The binder covers a pocket lined with aromatic and aliphatic side chains, together with the loops around its rim, on a bacterial peptidyl-prolyl cis-trans isomerase. It is a nanobody (VHH) of 114 residues, numbered sequentially rather than by an antibody scheme. Every structure and every verdict on binding here is computed, not measured.

Target sequence: MTALKLEDTQVGTGPEAITGDTVEVHYIGRLADGKQFDTSCDRGQPFSFRLGAGQVIPGWDSGIVGMKVGGKRRLFIPANLAYGAASPSPDIPANSPLIFDVELLKVTKP

Starting binder: QVQLVESGGGLVQAEGSLRLSCLVSGDVRYIIYMGWYRQAPGKQREFVARITWPGSTYYADSVRGRFTISKDNSKKTLYLQMGSLQPEDTAVYYCRLYARGDYWGQGTQVTVSS

Here is the predicted structure of the unmutated complex.
């Protein structure tokens, strides 16, 4: 996995997320072998952030742009757009490409 | 310029509680995690707790169940709530922010007396 790849598994019908918007998502994060390492569902609430602001990993800031509310997208994120050589937890080895399934729940314009 | 400033350290009796704060000044992008480390005299610096950018938390076995890491993004502040403190928890506690750079605070002394 050498480049960001996006796969819309469901195209939404609501507002489009663009850089600068605040978005709320549910997500599931997996290693390349399919093992889940994180999900917003275990914390019982959506995850909120400003798109394009560097508050998440680079693959999210690039990969979520253009989603519409109600949509679901799979992000295939190479390690250099995720954590690179860092291992943020025992579940995520250094130099791991990541796969995220993201559901866009809400867009709030600035 | 990113700076980390710890506060909340001090002297506390065993079984007491203390809350450390770490204020992040400056803008930093693509934070991977923030965390707390500690170093007692004559010992190596050791991991205490970590919180990742989406909010997942991890703890050293020696503090699990007694310490809670949290953050408040609106205040740009990292916290460590320390309960059931023991003399073995005596150390200088350091805030860490790992992103493109690796940033450390100057530390705050925690002393637990019997």
């Amino acid at each position: 996995m050498t480049a960001l790849k996006l796969e819309d598994t469901q195209v939404g019908t609501g507002p489009e997320a663009i850089t600068g918007d605040t978005v709320e998502v549910h997500y599931i994060g997996r290693l390349a072998d399919g093992k889940q390492f994180d999900t917003s569902c275990d914390r019982g609430q959506p995850f909120s952030f400003r798109l394009g602001a560097g508050q998440v990993i680079p693959g999210w800031d690039s990969g979520i742009v253009g989603m519409k509310v109600g949509g679901k997208r799979r992000l295939f994120i190479p390690a250099n757009l995720a954590y690179g050589a860092a291992s943020p937890s025992p579940d995520i080895p250094a130099n791991s490409p990541l796969i995220f399934d993201v559901e866009l729940l809400k867009v709030t314009k600035p | 310029q990113v700076q980390l400033v710890e506060s909340g350290g001090g002297l506390v009796q065993a079984e007491g509680s203390l809350r450390l704060s770490c204020l992040v000044s400056g803008d930093v992008r693509y934070i991977i995690y923030m965390g707390w480390y500690r170093q007692a005299p004559g010992k190596q610096r050791e991991f205490v707790a970590r919180i990742t950018w989406p909010g997942s938390t991890y703890y050293a076995d020696s503090v699990r169940g007694r310490f809670t890491i949290s953050k408040d993004n609106s205040k740009k502040t990292l916290y460590l709530q320390m309960g059931s403190l023991q003399p073995e928890d005596t150390a200088v506690y350091y805030c860490r922010l790992y992103a493109r750079g690796d940033y450390w605070g100057q530390g705050t002394q925690v002393t637990v007396s019997s």

Each round makes one or more replacements in the incumbent, the best binder so far.

Round 1 tries Y33F+P54L. In CDR1, Y33 rests on the target's P88, and in CDR2, P54 rests on the target's F47. Our calculations indicate that the pair favors complex formation, and it becomes part of the incumbent. F33 keeps the P88 contact, while L54 reaches the target's Y27, F47, W60 and F100 and hydrogen-bonds through its backbone to R43. Binder Y30 loses contact with target V56 and D61. Fuller occupation of the aromatic pocket is the likely gain, although neither replacement is tested alone.

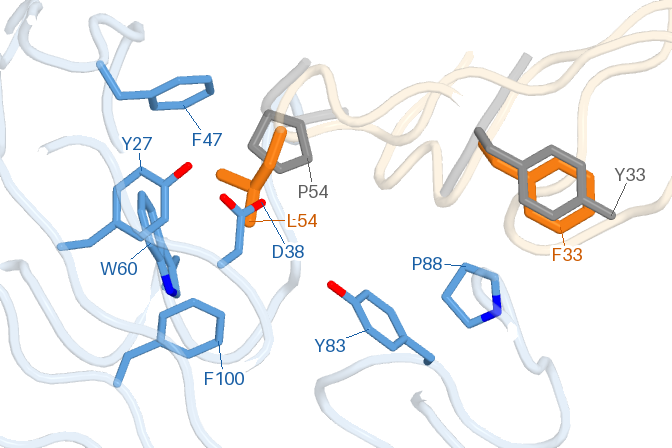
Y33F+P54L near target Y27, F47, W60, P88 and F100, with old side chains gray, new ones orange and target residues blue. Here and below, any dashes link polar atoms that lie close in one sampled model; the text follows the consensus of the predictions, so the two can differ.

Round 2 tries L54S+S56G+Y58S. L54 sits in the aromatic pocket, S56 hydrogen-bonds to target D38 and R43, and Y58 lies against target S89 and P90. The predicted consequence is greatly weakened binding, so the incumbent stays. S54 bonds to D38 and R43 but leaves the aromatic rings, G56 only grazes R43, and S58 makes no lasting contact. Shrinking all three side chains probably uncovers too much of the interface.

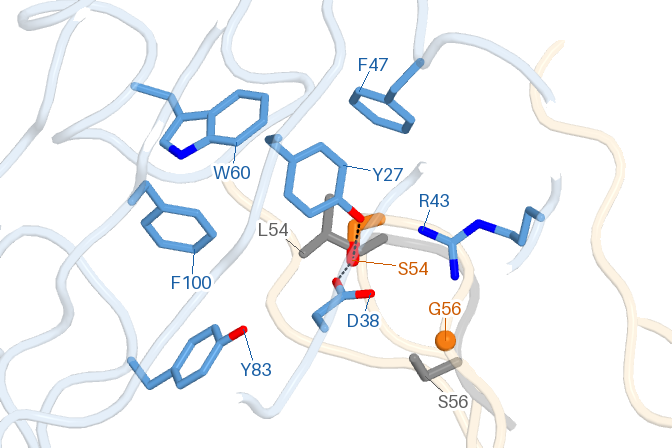
L54S+S56G with target Y27, D38, R43, F47, W60 and F100.

Round 3 tries Y30F+I32W+R50Y. Y30 shares a backbone hydrogen bond with the target's G54 and leans on its I57 and P58, I32 touches target Y83 and P88, and R50 bonds to the P88 backbone. Carrying these replacements, the binder is expected to attach far less firmly, and they are dropped. No reliable bound arrangement emerges, so contacts cannot explain the loss. Crowding by the bulky tryptophan is one possibility.

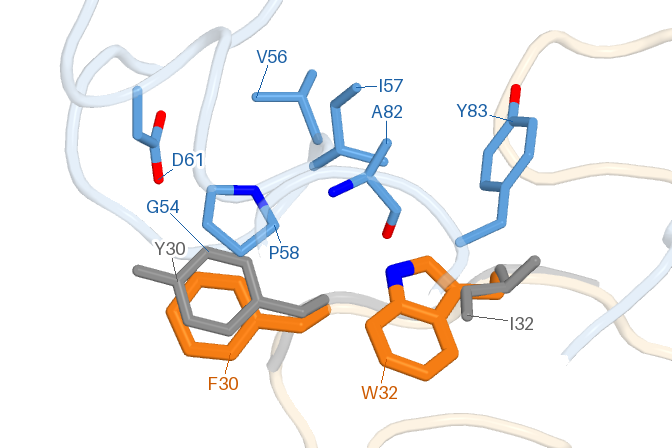
Y30F+I32W laid onto the earlier design's pose, with target G54, I57, P58 and Y83.

Round 4 tries T52D, at a CDR2 threonine that only brushes target P88. The modelled interface is worse than that of the incumbent, which stays. D52 lies close to the target's D38, and binder W53 loses its contact with target F47. Repulsion between the two carboxylates, with nothing in this design to offset it, is the likely cause.

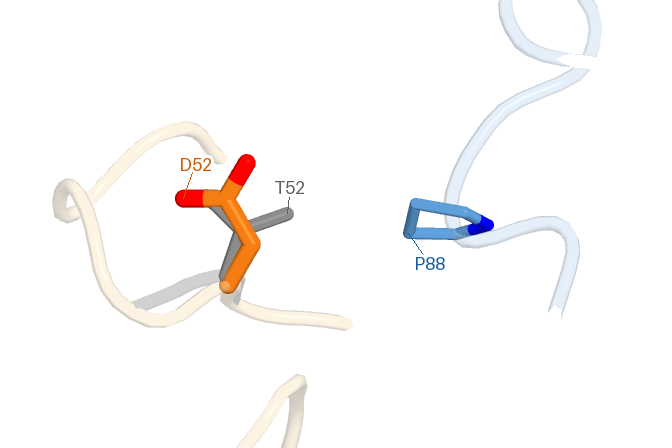
T52D beside target P88.

Round 5 tries L54V+Y58R+Y98M. L54 fills the aromatic pocket, Y58 covers target S89 and P90, and Y98 in CDR3 touches target A86. For binding, the set is predicted to be very harmful, and it is not kept. V54 reaches only target Y27 and F47, R58 retains only P90, and M98 still meets A86. Binder S56 also loses its bond to target R43. Valine may be too short for the pocket, but this round cannot apportion the loss.

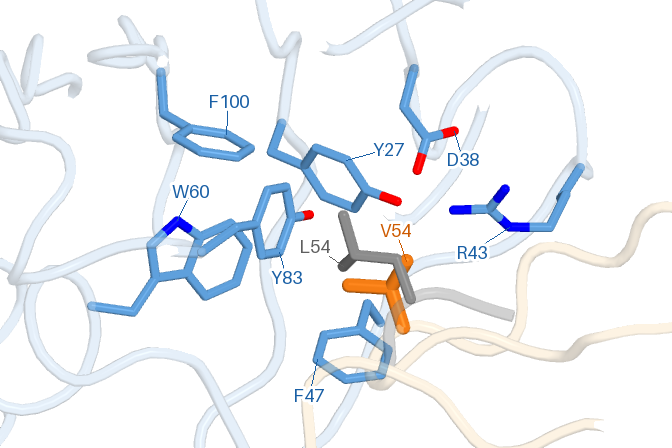
L54V among target Y27, F47, W60 and F100.

Round 6 tries Y30N+W53F+Y58K. Y30 lies along target G54, I57 and P58, and Y58 along S89 and P90. W53 nestles among the target's F47, V56, I57, W60 and Y83, hydrogen-bonding to the last. Taken together, the replacements appear to disfavor binding in the calculations, and the incumbent stays. The binder shifts on the target: N30 keeps only G54, F53 keeps V56, I57 and Y83 without the hydrogen bond, and K58 forms a salt bridge with target D91. Binder R50 loses its bond to target P88. The new ion pair seems not to repay the lost packing.

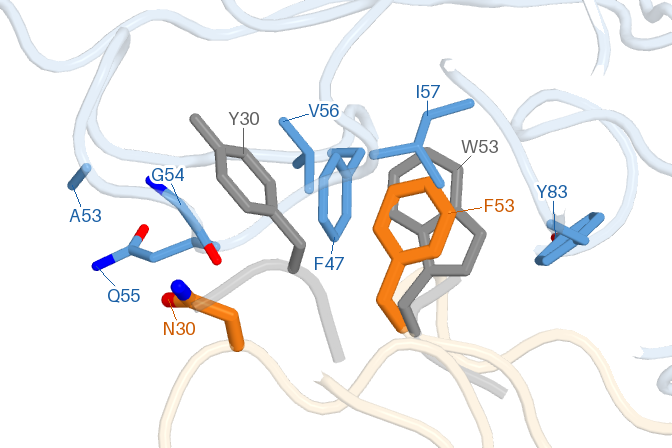
Y30N+W53F with target F47, G54, V56, I57 and Y83.

Round 7 tries Y30N+G55W+Y58Q. The two tyrosines hold the rim around target G54 and P90 respectively, while G55 scarcely meets target R43. Our calculations indicate that the set strongly disfavors complex formation, and it is discarded. N30 keeps the backbone bond to G54, W55 finds target F47, and Q58 touches only target S89. However, binder W53 loses F47, and S56 loses its bonds to target D38 and R43. A large ring at position 55 may displace its CDR2 neighbors, though the missing tyrosines could matter too.

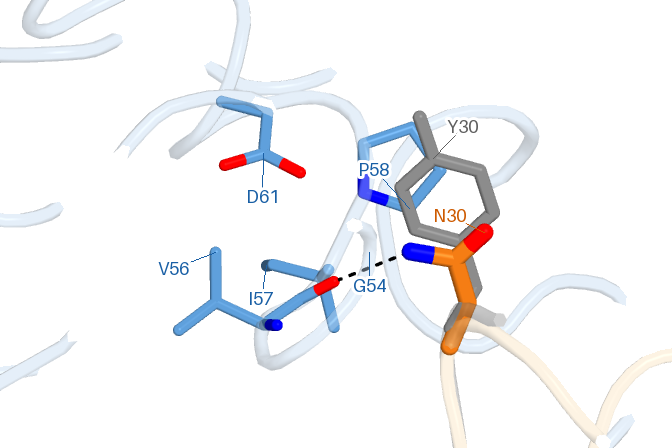
Y30N with target G54, V56, I57, P58 and D61.

Round 8 tries S56R, at the serine that hydrogen-bonds to target D38 and R43. The computed consequence is roughly preserved binding, and the incumbent keeps its serine. R56 forms a salt bridge with D38 and bonds to the backbone of target F37, apparently exchanging one set of polar contacts for another of similar worth.

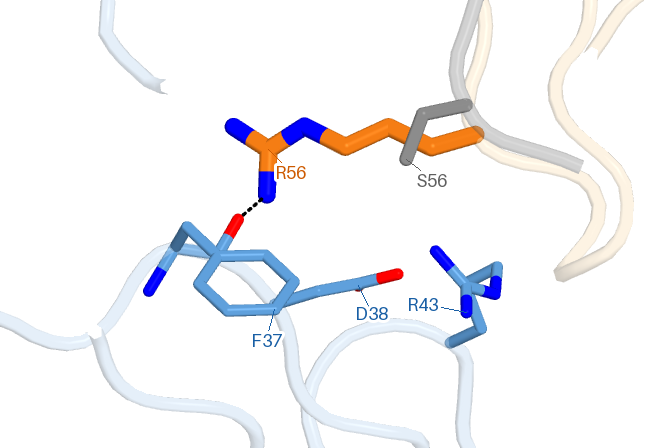
S56R with target F37, D38 and R43.

Round 9 tries W53N+Y98K. W53 spans the pocket from target F47 to Y83, and Y98 rests on target A86. Carrying this pair, the binder is predicted to attach much less firmly, so the incumbent stands. N53 still touches and bonds to Y83 but loses the rest of the pocket, and K98 hardly reaches A86. Binder Y58 gains bonds to target S89 and D91. The likeliest reading is that hydrogen bonds cannot substitute for the buried indole, although the lysine may contribute.

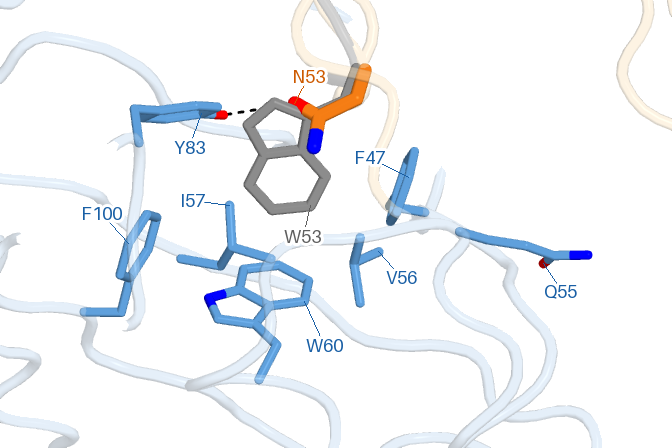
W53N among target F47, V56, I57, W60 and Y83.

Round 10 tries Y98M alone, at the tyrosine lying against target A86. The modelled interface is better than the incumbent's, and M98 is carried forward. The methionine only skims A86, so the contacts do not explain the gain. The result does suggest that the loss in round 5 comes from the other two replacements.

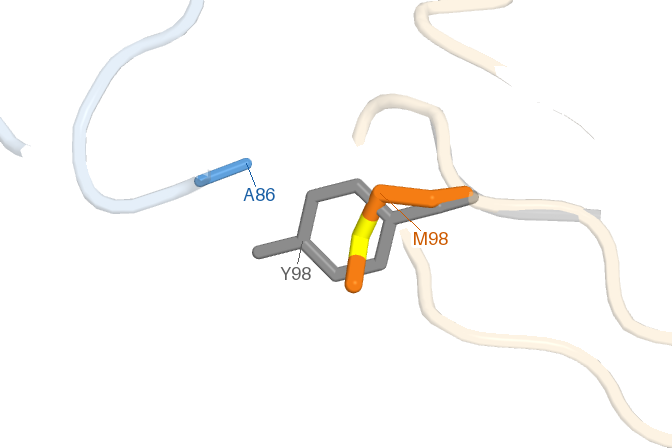
Y98M beside target A86.

Round 11 tries I32T+S56R. I32 touches target Y83 and P88, and S56 bonds to target D38 and R43. For binding, the pair is predicted to be harmful, and it is set aside. T32 keeps only Y83, while R56 lies against D38 and bonds to the backbone of target F37. Binder G55 loses a backbone bond to R43, and Y58 loses target P90. A looser hold on the target's proline-rich loop may be responsible.

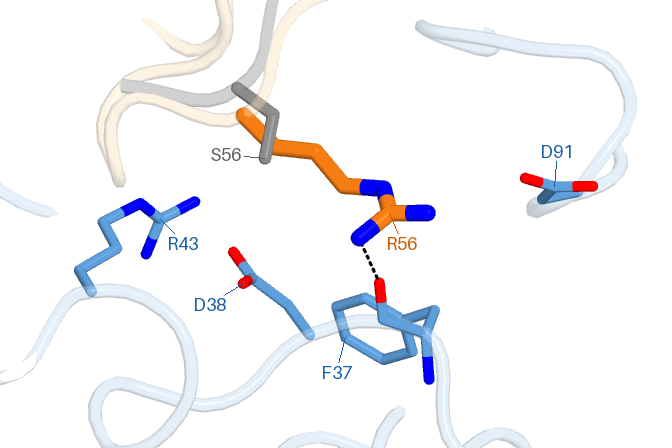
S56R with target F37, D38, R43 and D91.

Round 12 tries S56R again, now alongside M98, replacing the serine bonded to target D38 and R43. Taken on its own, it appears about neutral for computed binding, and the incumbent is unchanged. R56 pairs with D38 but also approaches the positive R43, which loses its bonds to the backbone of binder L54 and G55. These effects plausibly cancel, and the comparison points to I32T as the cost in round 11.

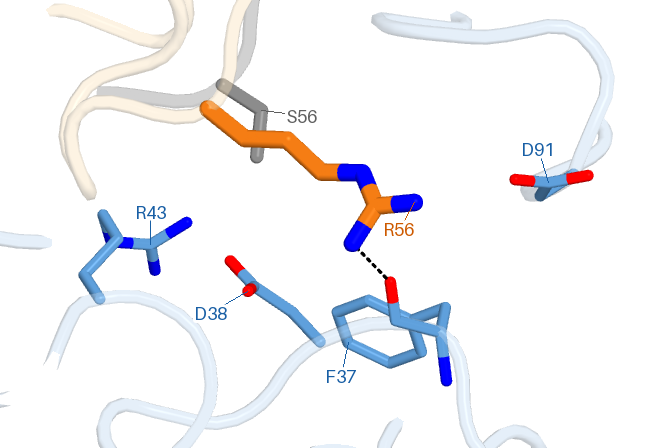
S56R near target F37, D38, R43 and D91.

Round 13 tries G55V, at a glycine whose backbone bonds to target R43. Our calculations indicate that it is roughly neutral toward complex formation, and glycine stays. V55 keeps the bond, and binder Y30 gains contact with target D61. Because the bond uses the main chain, a modest side chain probably makes little difference.

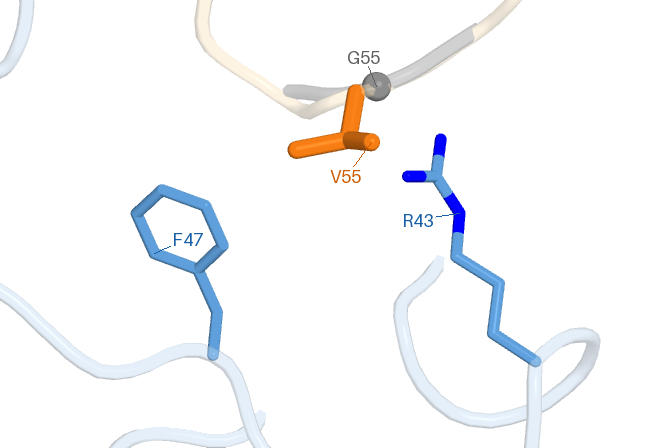
G55V with target R43 and F47.

Round 14 tries I32T+T52D+S56R. I32 sits against target Y83 and P88, T52 grazes P88, and S56 bonds to target D38 and R43. The predicted consequence is strengthened binding, and all three enter the incumbent. T32 touches Y83, and D52 both touches and hydrogen-bonds to it. R56 now lies along target F37, D38 and I92, bonds to S89 and forms a salt bridge with D91. In CDR1, Y30 gains a bond to target D61, and R29 moves its bond from the backbone of target A53 to that of G52.

This variant differs from that of round 11 only by T52D, so the aspartate that hurts in round 4 helps here. Its charge may position R56, while the arginine offsets repulsion from D38. Whether T32 is needed remains untested.

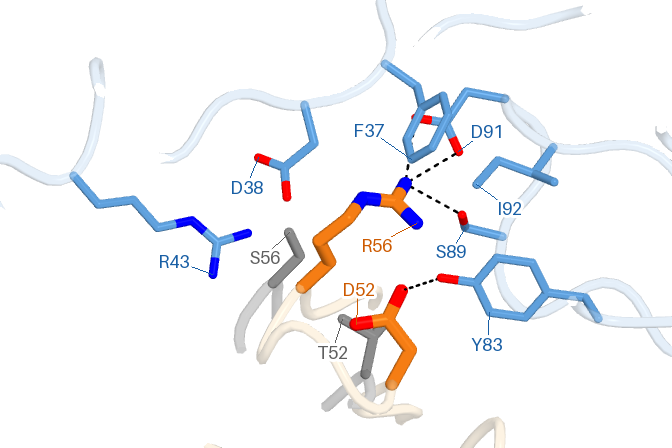
T52D+S56R with target F37, D38, Y83, S89, D91 and I92.

Round 15 tries T32G+F33L. T32 contacts target Y83, and F33 covers target A86 and P88. Carrying this pair, the binder is expected to attach far less firmly, and the incumbent remains. The variant cannot be placed on the target with confidence, so any reason is tentative. Glycine may loosen CDR1, and leucine lacks a flat ring to lay against proline.

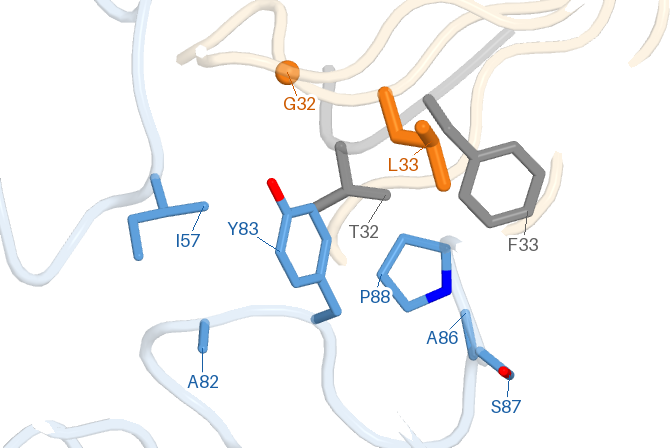
T32G+F33L with target Y83, A86, S87 and P88.

Round 16 tries T32Y+F33R+W53Y. T32 and F33 meet the target loop at Y83, A86 and P88, while W53 fills the pocket, now reaching target F100 as well. The modelled interface is far worse than the incumbent's, and the set is rejected. The binder's position is too uncertain for contacts to be read. Extra bulk at 32, charge at 33 and a smaller ring at 53 could each disturb the fit.

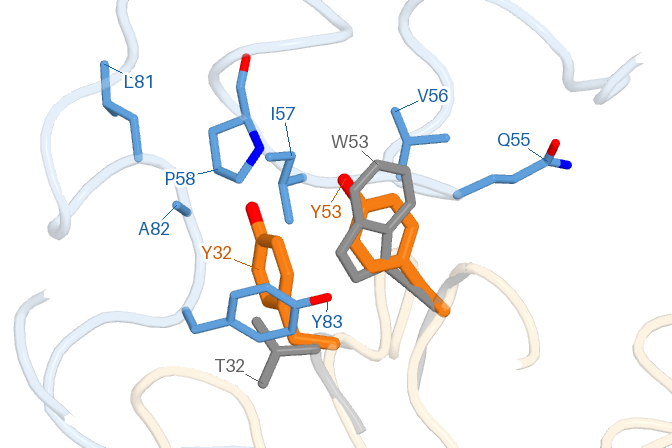
T32Y+W53Y laid onto the earlier design's pose, with target V56, I57, A82 and Y83.

Round 17 tries R56Y. The arginine runs past target F37, D38 and I92, bonds to S89 and pairs with D91. For binding, the replacement is predicted to be very harmful, so R56 stays. Y56 makes only a hydrogen bond to D91. A rigid, neutral ring apparently cannot reproduce either the salt bridge or the packing of the flexible arginine chain.

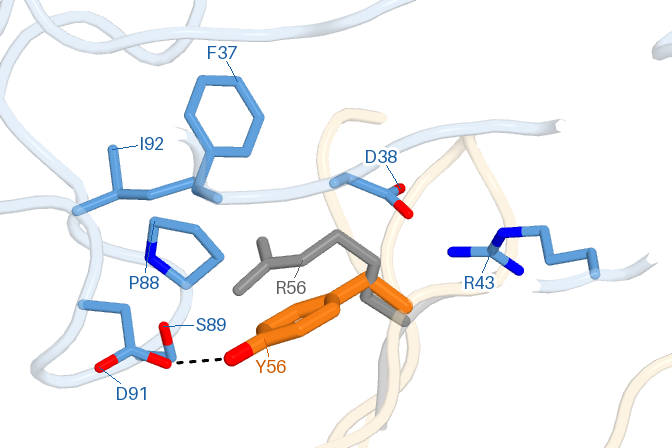
R56Y with target F37, D38, S89, D91 and I92.

Round 18 tries R50Q+Y58A. R50 leans on target P88 and bonds to its backbone, and Y58 covers target S89 and P90. Taken as a pair, the replacements appear to disfavor modelled binding, and neither is kept. Q50 preserves both interactions with P88, whereas A58 has no persistent contact. The missing tyrosine ring is the likelier cause, though the lost charge at 50 may also count.

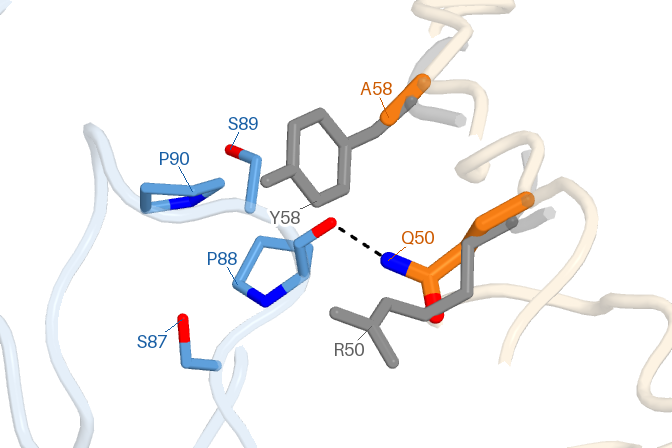
R50Q+Y58A with target S87, P88, S89 and P90.

Round 19 tries Y58R, at the tyrosine resting on target S89 and P90. Our calculations indicate that it disfavors complex formation, and the incumbent holds. R58 touches S89 and forms a salt bridge with target D91 but gives up P90, and binder R56 loses target I92. A second arginine may compete for D91 while sacrificing useful ring-on-proline packing.

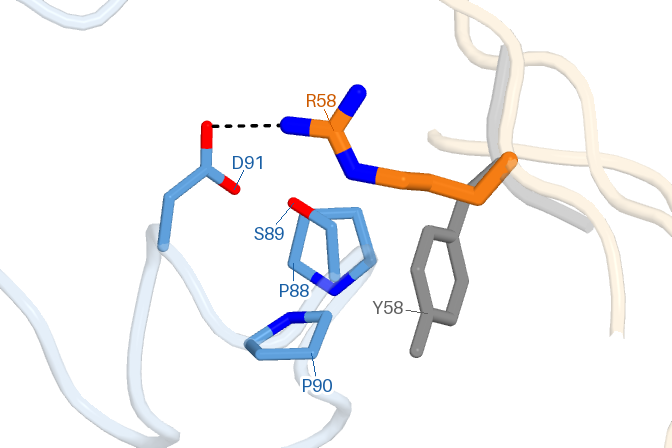
Y58R with target P88, S89, P90 and D91.

The best design overall comes from round 14 and carries I32T+Y33F+T52D+P54L+S56R+Y98M. It is predicted to bind far better than the starting binder, and its interface is modelled with confidence.

Final binder: QVQLVESGGGLVQAEGSLRLSCLVSGDVRYITFMGWYRQAPGKQREFVARIDWLGRTYYADSVRGRFTISKDNSKKTLYLQMGSLQPEDTAVYYCRLMARGDYWGQGTQVTVSS

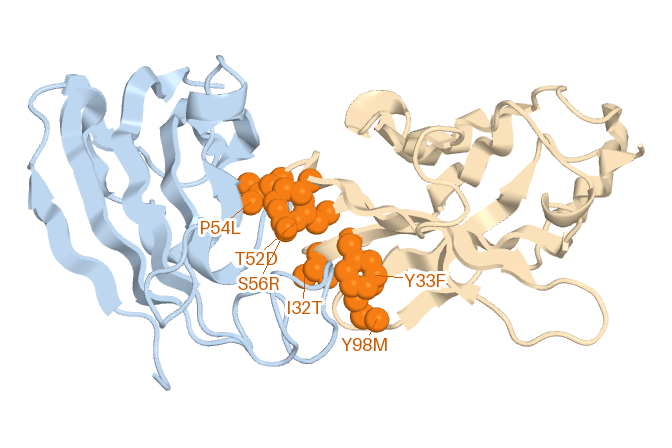
The whole final complex, with the target pale blue, the binder pale orange and side chains that differ from the start as orange spheres.

The predictions favor a binder that fills this target's pocket with large hydrophobic side chains from CDR2. Tryptophan at 53 meets target F47, V56, I57, W60 and F100 and bonds to Y83, while leucine at 54 reaches target Y27, F47 and F100. On the rim they favor aromatic rings, with binder Y30 along target G54, I57, P58 and D61, F33 on target A86 and P88, and Y58 on target S89 and P90. Binder R50 adds a hydrogen bond to the P88 backbone. Of these positions only 58 is tested alone, so the other preferences rest on combined replacements.

Charges are favored in partnership: binder D52 bonds to target Y83 and R56 reaches target D91 when the two come together with T32, although neither helps alone. Methionine is preferred to tyrosine at binder position 98 for no evident structural reason, and 55 accepts glycine or valine. On the binder, the predictions argue against smaller or polar residues at 53 and 54, an unpartnered aspartate at 52, tyrosine in place of R56, and giving up the ring at 58, even for a salt bridge. More tentatively, they also disfavor glycine or a large aromatic at 32 and tryptophan at 55.